A protein surface made of helices and loops poses a mixed chemical problem: a partner must cover its nonpolar groups while compensating any polar group that it strips of water. The surface in this case belonged to a flavodoxin-like fold domain-containing protein from Sphingomonas, and the partner was a 63-residue minibinder. Every structure and binding verdict here came from computation rather than experiment.

Target sequence: MLNVTPGDLHHLIVLGHPAPNSFNHAVASAYADSIRQCGQSPTIRDLYAIGFDPLLRAAERAEAADFRLSPDVEWELELVRTARVITLVYPIWFGMPPAIITGYVDRVLGAGLSATAIRHNKPHEMLENKDFVLVTTSGSTLPWLAERGQWEGMREAFDSYLETIFSFASVEHEHLDSIVTPLAQDYAAQCLGRVADRARLVCSRVLSRAHQQQKIDKLRKGT

Starting binder: QRMSLFEYLRSQGLSIEEALKKANEVQKAVRKAEGGDDDDDNYVDFEDPRFNLTEEENEKLLA

Predicted complex (target, then binder):
């Protein structure tokens, strides 16, 4: 693939908020709009809207003698395979991602990944070198979340761990605190502006990496 | 298919700031028409069910 265009650069945006028109939906929409403005290709997976089942089945475990991927997981994996960026959009509840987001990690992103592969530090075949982006909200302030190391603990246990075991090229986290309903107009504009700016930076990085890979591929094919 | 007033306004080409400002104006007008508060109301309620509308319904609301 020698001539990558921006439209070939796909972003998978996984959204986990139960209210159908929440601020998290506005975040996902602003993020996706910014990607389109960069000429790249966003897809939003609204997990609550599609009725995503977060429960890992016994046969979906990599170690199962009857291991098989369920059809809904296979569908999501096609979207994951084609994406250069995986972006999760969710509220922080009780210091954690919502169950539906962790279920997507369990069933889709982690599909077929064995404990043995993790222990041996094998690069993840499908996810390696993809970018990982988290865009999160909380009703509380960031200082409150960070007070006893809770914020750092959350990011080590989720962001950093997943970057390592999935072999992501990067992880970035944009957190929007003090998100309440109703929300002050000027603050909403500031937050959504930050989200749009983050998306533009991600688009720029992904394009730069695609061009850099083209250079490497040309050198390997010969001079 | 239903969307927030903000999302509809974005789909019509308004910037983030323009869409938030217009959404606030529309929500204030509806509250006033219902006999609500006359306060300086610089807030947007994204989850207000009155503004979770189809594209056609949004077109009628904003006409």
């Amino acid at each position: 693939m020698l001539n990558v265009t921006p439209g070939d650069l796909h972003h998978l945006i996984v959204l986990g908020h139960p209210a159908p028109n929440s601020f998290n939906h506005a975040v996902a929409s602003a993020y996706a709009d910014s990607i389109r403005q960069c000429g790249q290709s966003p897809t939003i997976r609204d997990l609550y809207a599609i009725g995503f089942d977060p429960l890992l089945r016994a046969a979906e475990r990599a170690e199962a003698a009857d291991f098989r991927l369920s059809p809904d997981v296979e569908w999501e994996l096609e979207l994951v395979r084609t994406a250069r960026v995986i972006t999760l959009v969710y509220p922080i509840w009780f210091g954690m991602p919502p169950a539906i987001i962790t279920g997507y990690v369990d069933r889709v992103l982690g599909a077929g990944l064995s404990a043995t592969a993790i222990r041996h530090n094998k690069p993840h075949e499908m996810l390696e070198n993809k970018d990982f982006v988290l865009v999160t909200t909380s009703g509380s302030t960031l200082p409150w979340l960070a007070e006893r190391g809770q914020w750092e603990g959350m990011r080590e246990a989720f962001d950093s761990y997943l970057e390592t075991i999935f072999s992501f090229a990067s992880v970035e986290h944009e957190h929007l605190d003090s998100i309440v309903t109703p929300l002050a107009q000027d603050y909403a504009a500031q937050c959504l502006g930050r989200v749009a700016d983050r998306a533009r930076l991600v688009c720029s990085r992904v394009l730069s990496r695609a061009h850099q890979q083209q250079k490497i591929d040309k050198l390997r094919k010969g001079t | 298919q239903r969307m927030s007033l903000f999302e509809y306004l974005r789909s019509q080409g308004l910037s983030i700031e323009e869409a938030l400002k217009k959404a606030n104006e529309v929500q204030k007008a509806v509250r006033k028409a219902e006999g609500g508060d006359d306060d300086d109301d610089n807030y947007v309620d994204f989850e207000d069910p009155r503004f979770n509308l189809t594209e056609e319904e949004n077109e009628k609301l904003l006409a």

In the starting model, the binder's first helix placed F6 against target A26 and L192, and its second brought I16 and L20 to the target helix bearing L192. A binder loop ran along target residues 182 to 185 and reached across to A19 and S22. Each mutant was made from, and compared with, the best design so far, called the current lead.

The F46Y mutant was predicted to lower affinity sharply. In the binder loop, F46 had nestled among target F23, A26, L183 and A188, whereas the tyrosine version could not be placed reliably on the target. The added hydroxyl probably found neither room nor a hydrogen-bond partner in this nonpolar pocket. Phenylalanine was retained.

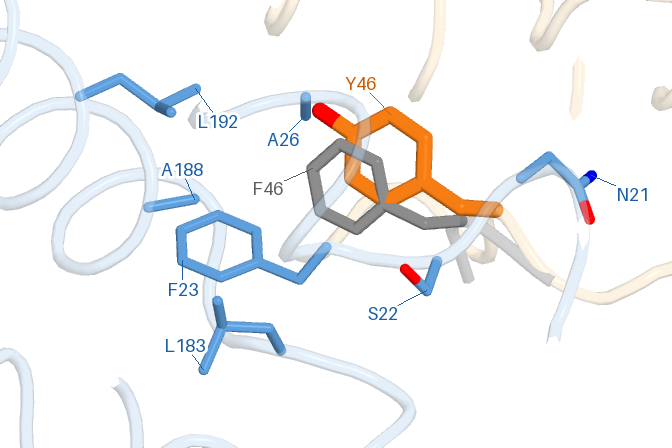
F46Y laid onto the earlier pose near target F23, A26, L183 and A188, with the old side chain gray, the new one orange and target residues blue. Only one of the repeated predictions is pictured each time, with dashes for its possible hydrogen bonds; the text counts only contacts that most of the models share.

When L20E was introduced, the computed verdict was severe impairment. L20, on the binder's second helix, had rested against target A188, A189 and L192, and with glutamate no dependable binding mode emerged. The likely cost was burying a carboxylate against side chains that cannot replace its water. The mutation was dropped.

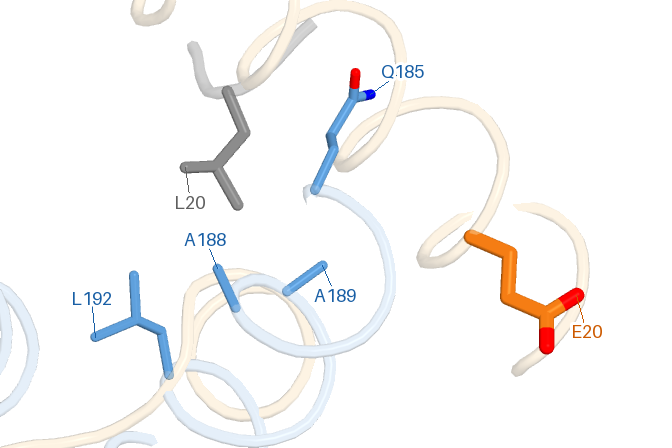
L20E superimposed on the earlier pose, beside target Q185, A188, A189 and L192.

For S4G, the predicted call was enhanced binding. Serine in this binder loop had leaned on target N21, whereas glycine hydrogen-bonded to it through the backbone. Binder F46 also gained contact with target S22, while binder N52 ceased to pack against N21. Glycine's flexibility may have let the main chain turn toward the target amide. This mutant became the current lead.

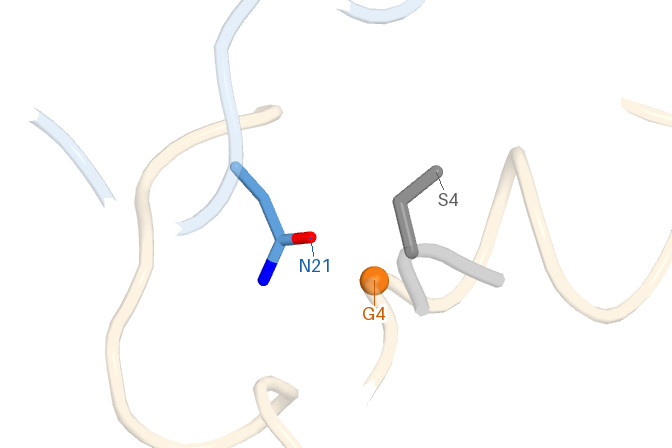
S4G beside target N21.

Engineered into the current lead, G4S, N42K and V44I loosened modelled binding. The restored serine traded the backbone hydrogen bond to target N21 for simple contact. Binder loop positions 42 and 44 kept their main-chain bonds to target Q185 and L183, and I44 also touched Q185. New backbone bonds from binder F46 and D48 to N21 did not rescue the set. Losing glycine was a plausible cause, though it was not isolated here, and all three mutations were discarded.

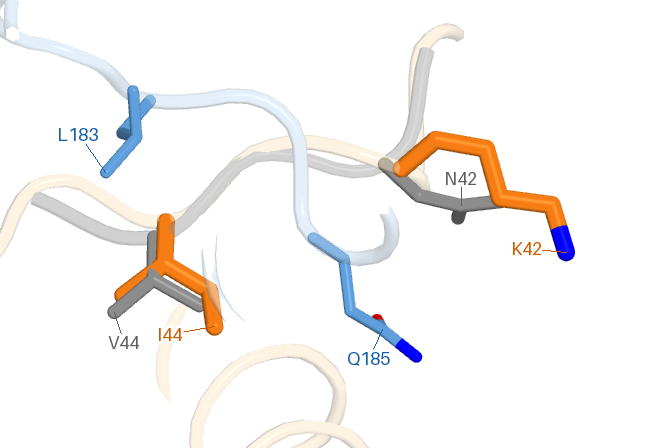
N42K and V44I with target L183 and Q185.

The R10M mutant, set against the current lead, was a weaker binder in the prediction. R10, on the binder's first helix, had formed a salt bridge with target D33, which methionine could only touch. Contacts gained elsewhere, including binder E7 with target H25 and binder I16 with target A30, apparently did not repay the lost charge pair. The current lead stood.

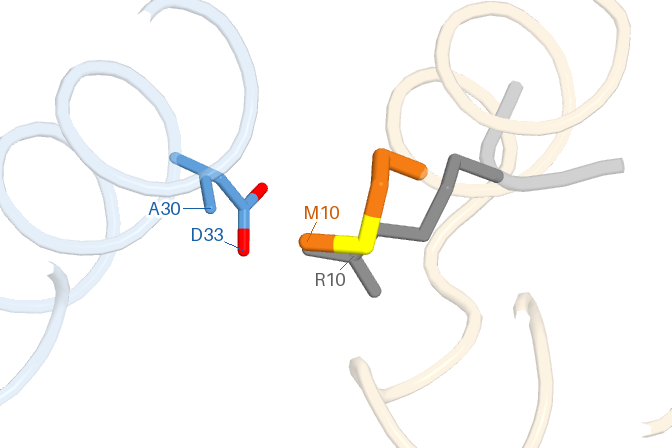
R10M near target A30 and D33.

All told, the Q12K and N58Y mutant was expected to bind more strongly. Neither position, on the binder's first and third helices respectively, held a lasting target contact before or after. Binder L20 regained contact with target L192, but the contacts did not explain how either mutation helped. Both were carried forward.

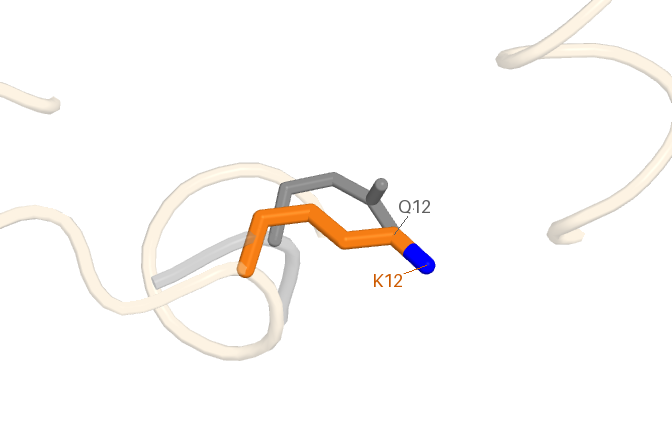
Q12K, with no target residue close enough to be drawn.

The combination of I16V and N24H was computed to lower affinity. On the binder's second helix, the shorter valine still met target L192, and histidine kept the hydrogen bond to target Q185 while also lying against it. The losses lay elsewhere: binder E7 gave up a hydrogen bond to the backbone of target A26, and binder L20 and N42 no longer packed against target L192 and Q185, respectively. The helices may have shifted, and neither mutation was kept.

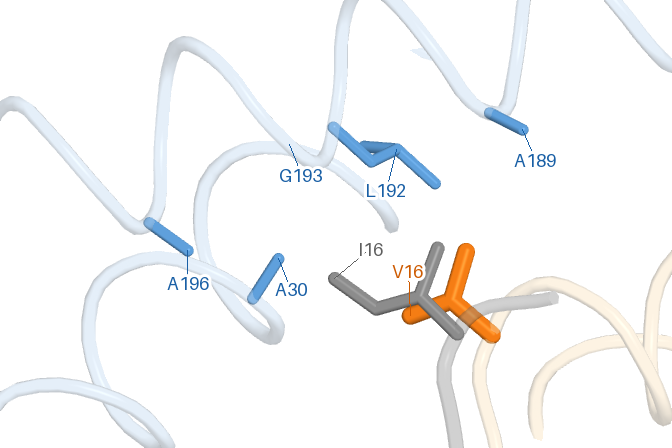
I16V among target A30, A189, L192, G193 and A196.

With M3K, K21S and Y43T introduced, the predicted verdict was essentially no change. Binder positions 3, in a loop, and 21, on the second helix, only grazed target N21 and Q185, respectively, in either form. Threonine at loop position 43 met target P182, L183 and A184 as tyrosine had, suggesting that the aromatic ring was dispensable. The current lead was unchanged.

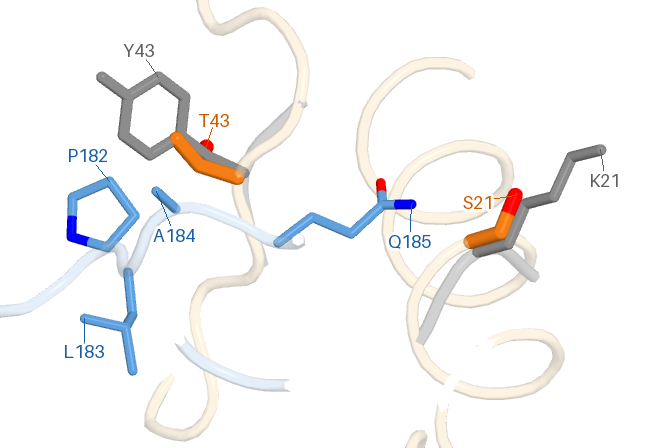
Y43T and K21S alongside target P182, L183, A184 and Q185.

For G4Y, K21Q and N24L, the computed call was greatly reduced binding. In the current lead, binder G4 had lain close to target N21, while binder K21 skimmed target Q185 and binder N24 hydrogen-bonded to it. The mutant gave no trustworthy complex. Tyrosine might have crowded the loop, and a leucine side chain cannot hydrogen-bond, but these effects could not be separated. The set was rejected.

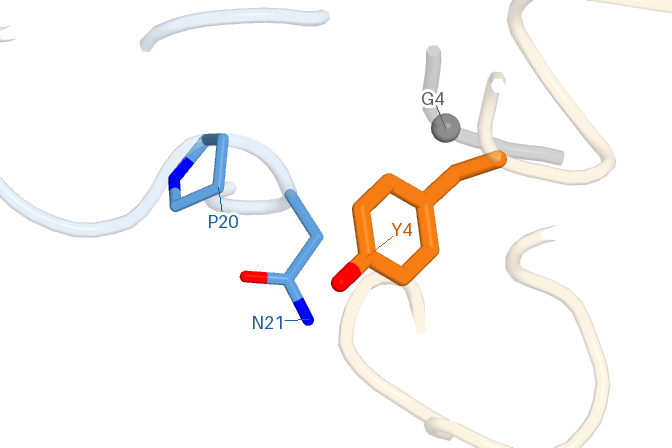
G4Y near target P20 and N21.

Built into the current lead, R10M, E17K and A23M tightened predicted binding. Methionine at position 10 again replaced the salt bridge to target D33 with simple contact. On the binder's second helix, K17 came just within reach of target A189, while M23, like the alanine before it, made no persistent contact. Binder N24 lost its hydrogen bond to target Q185, and binder F46 its contact with target L183, so the contacts did not account for the gain. Because R10M alone had been unfavorable, its companions or the intervening mutations presumably changed the balance. All three entered the current lead.

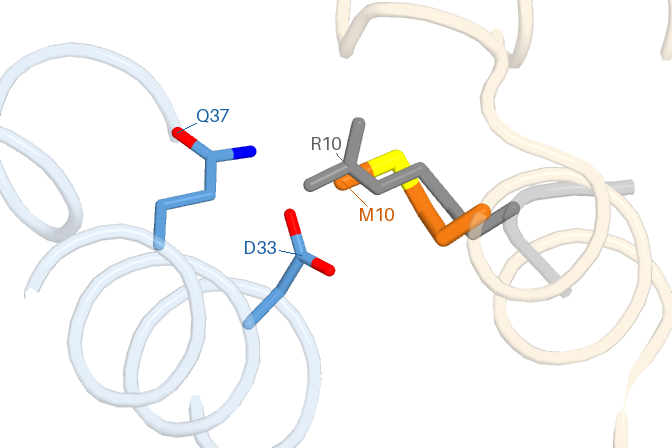
R10M with target D33 and Q37.

Compared with this new lead, the F46M mutant was modelled as a weaker binder. Methionine preserved the ring's contacts with target S22, F23 and A26 but missed A188, and binder E7 and E47 lost touch with target S29 and A19, respectively. A flexible chain seemed to span the pocket less well than a flat ring, and F46 stayed.

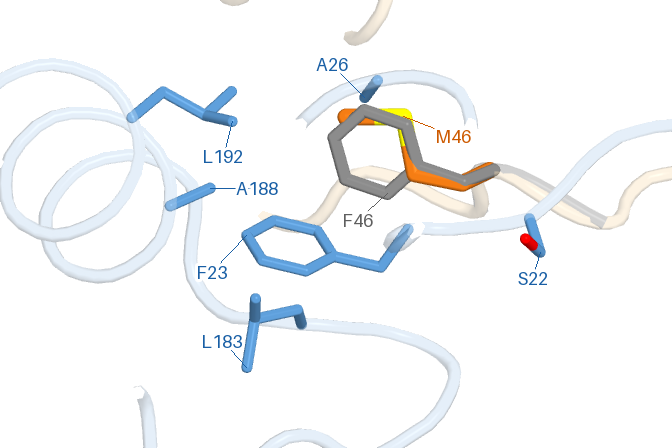
F46M amid target S22, F23, A26, L183, A188 and L192.

On balance, the D45F mutant was expected to bind no differently. Aspartate in the binder loop had brushed target T181 and P182, and phenylalanine settled against P182. Binder F46 and E47 gained backbone hydrogen bonds to target T181 and N21, respectively, but F46 left target A188 and binder N52 lost its bond to N21. Gains and losses appeared to cancel, and the mutation was not adopted.

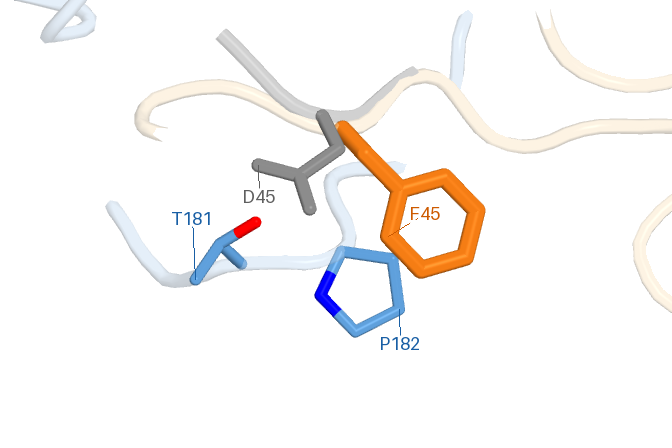
D45F beside target T181 and P182.

The mutant carrying G4Q, E47D and F51E was predicted to have far lower affinity. In the binder's loops, G4 had hydrogen-bonded to target N21, F51 had lightly touched it, and E47 had lain against target A19 and S22. No credible arrangement was found afterward. Lost glycine flexibility, a shorter acid or the added charge could each have contributed, and none was kept.

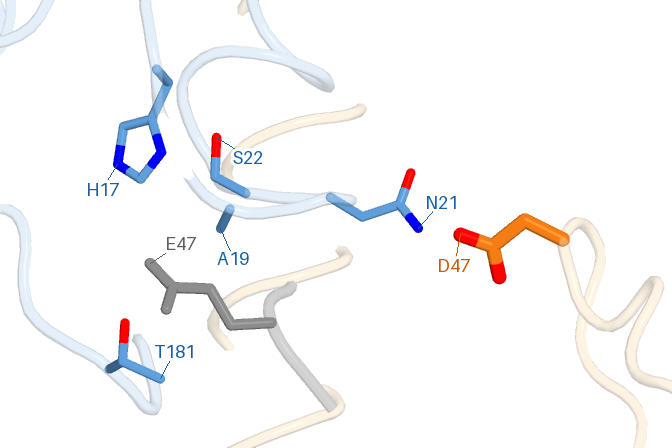
E47D laid onto the earlier pose, near target H17, A19, N21, S22 and T181.

When I16S and E47D were introduced, the modelled verdict was a large impairment. Serine still touched target L192, though it offers much less nonpolar surface than isoleucine. Aspartate met target T181 instead of A19 and S22. Binder G4 also lost its bond to target N21, and binder F46 its contact with target A188. Either shortened side chain might have unsettled the interface, and the pair was discarded.

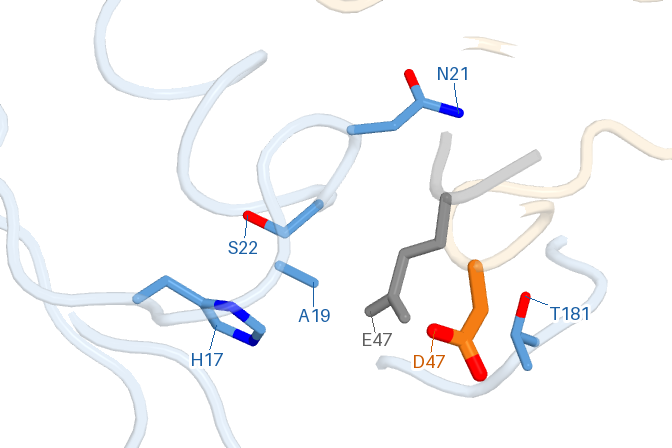
E47D with target H17, A19, N21, S22 and T181.

The F6V mutant, set against the current lead, was computed to be a weaker binder. From the binder's first helix, phenylalanine had bridged target A26 and L192, whereas valine scarcely reached A26. Binder E7, M10 and L20 also lost their respective contacts with target H25, D33 and L192, suggesting that the large ring helped seat both helices. F6 was retained.

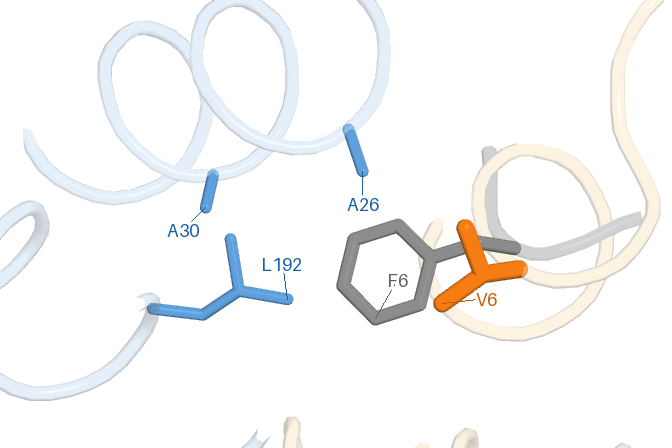
F6V near target A26, A30 and L192.

Taken together, E47F and N52E were predicted to make binding much weaker. Among the binder's loop residues, E47 had rested on target A19 and S22, and N52 had hydrogen-bonded to target N21. The mutant had no well-defined position on the target. A bulky ring may have fitted poorly, or the loss of an amide donor may have mattered. Neither mutation was adopted.

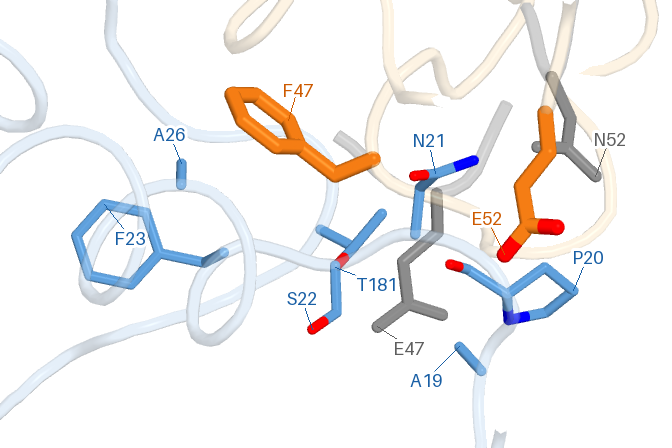
E47F and N52E superimposed on the earlier pose, near target A19, P20, N21, S22 and T181.

The best design overall carried S4G, R10M, Q12K, E17K, A23M and N58Y. It was predicted to bind far better than the starting binder, through a confidently modelled interface.

Final binder: QRMGLFEYLMSKGLSIKEALKKMNEVQKAVRKAEGGDDDDDNYVDFEDPRFNLTEEEYEKLLA

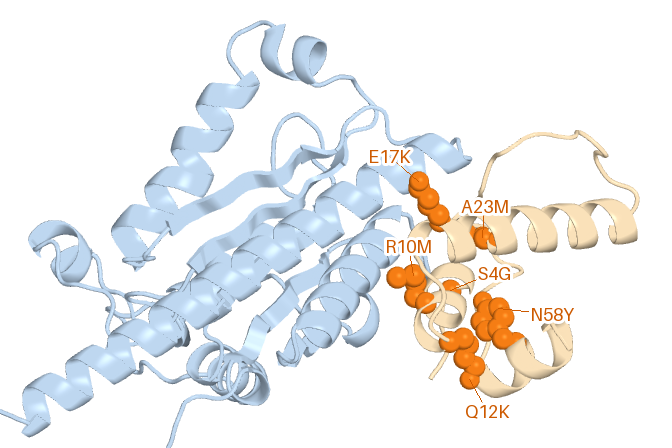
The whole final complex, with the target pale blue, the binder pale orange and side chains that differ from the start as orange spheres.

The predictions favored a nonpolar center, with binder F46 among target F23, A26 and A188, binder F6 spanning target A26 and L192, and aliphatic side chains at binder positions 16 and 20 against L192. Around it, they favored glycine at binder position 4 beside target N21. The best design also kept binder N52 bonded to N21, binder E47 against target A19 and S22, and main-chain bonds from binder positions 42 and 44 to target Q185 and L183. Binder positions 43 and 45 tolerated quite different side chains, while methionine opposite target D33 was favored only in company with other mutations.

The clearest things to avoid in the binder were a hydroxyl or a flexible chain at position 46, a negative charge at 20 and a small side chain at 6. Replacing G4 or E47, or shrinking I16, was also disfavored, although that evidence came mostly from combined mutations.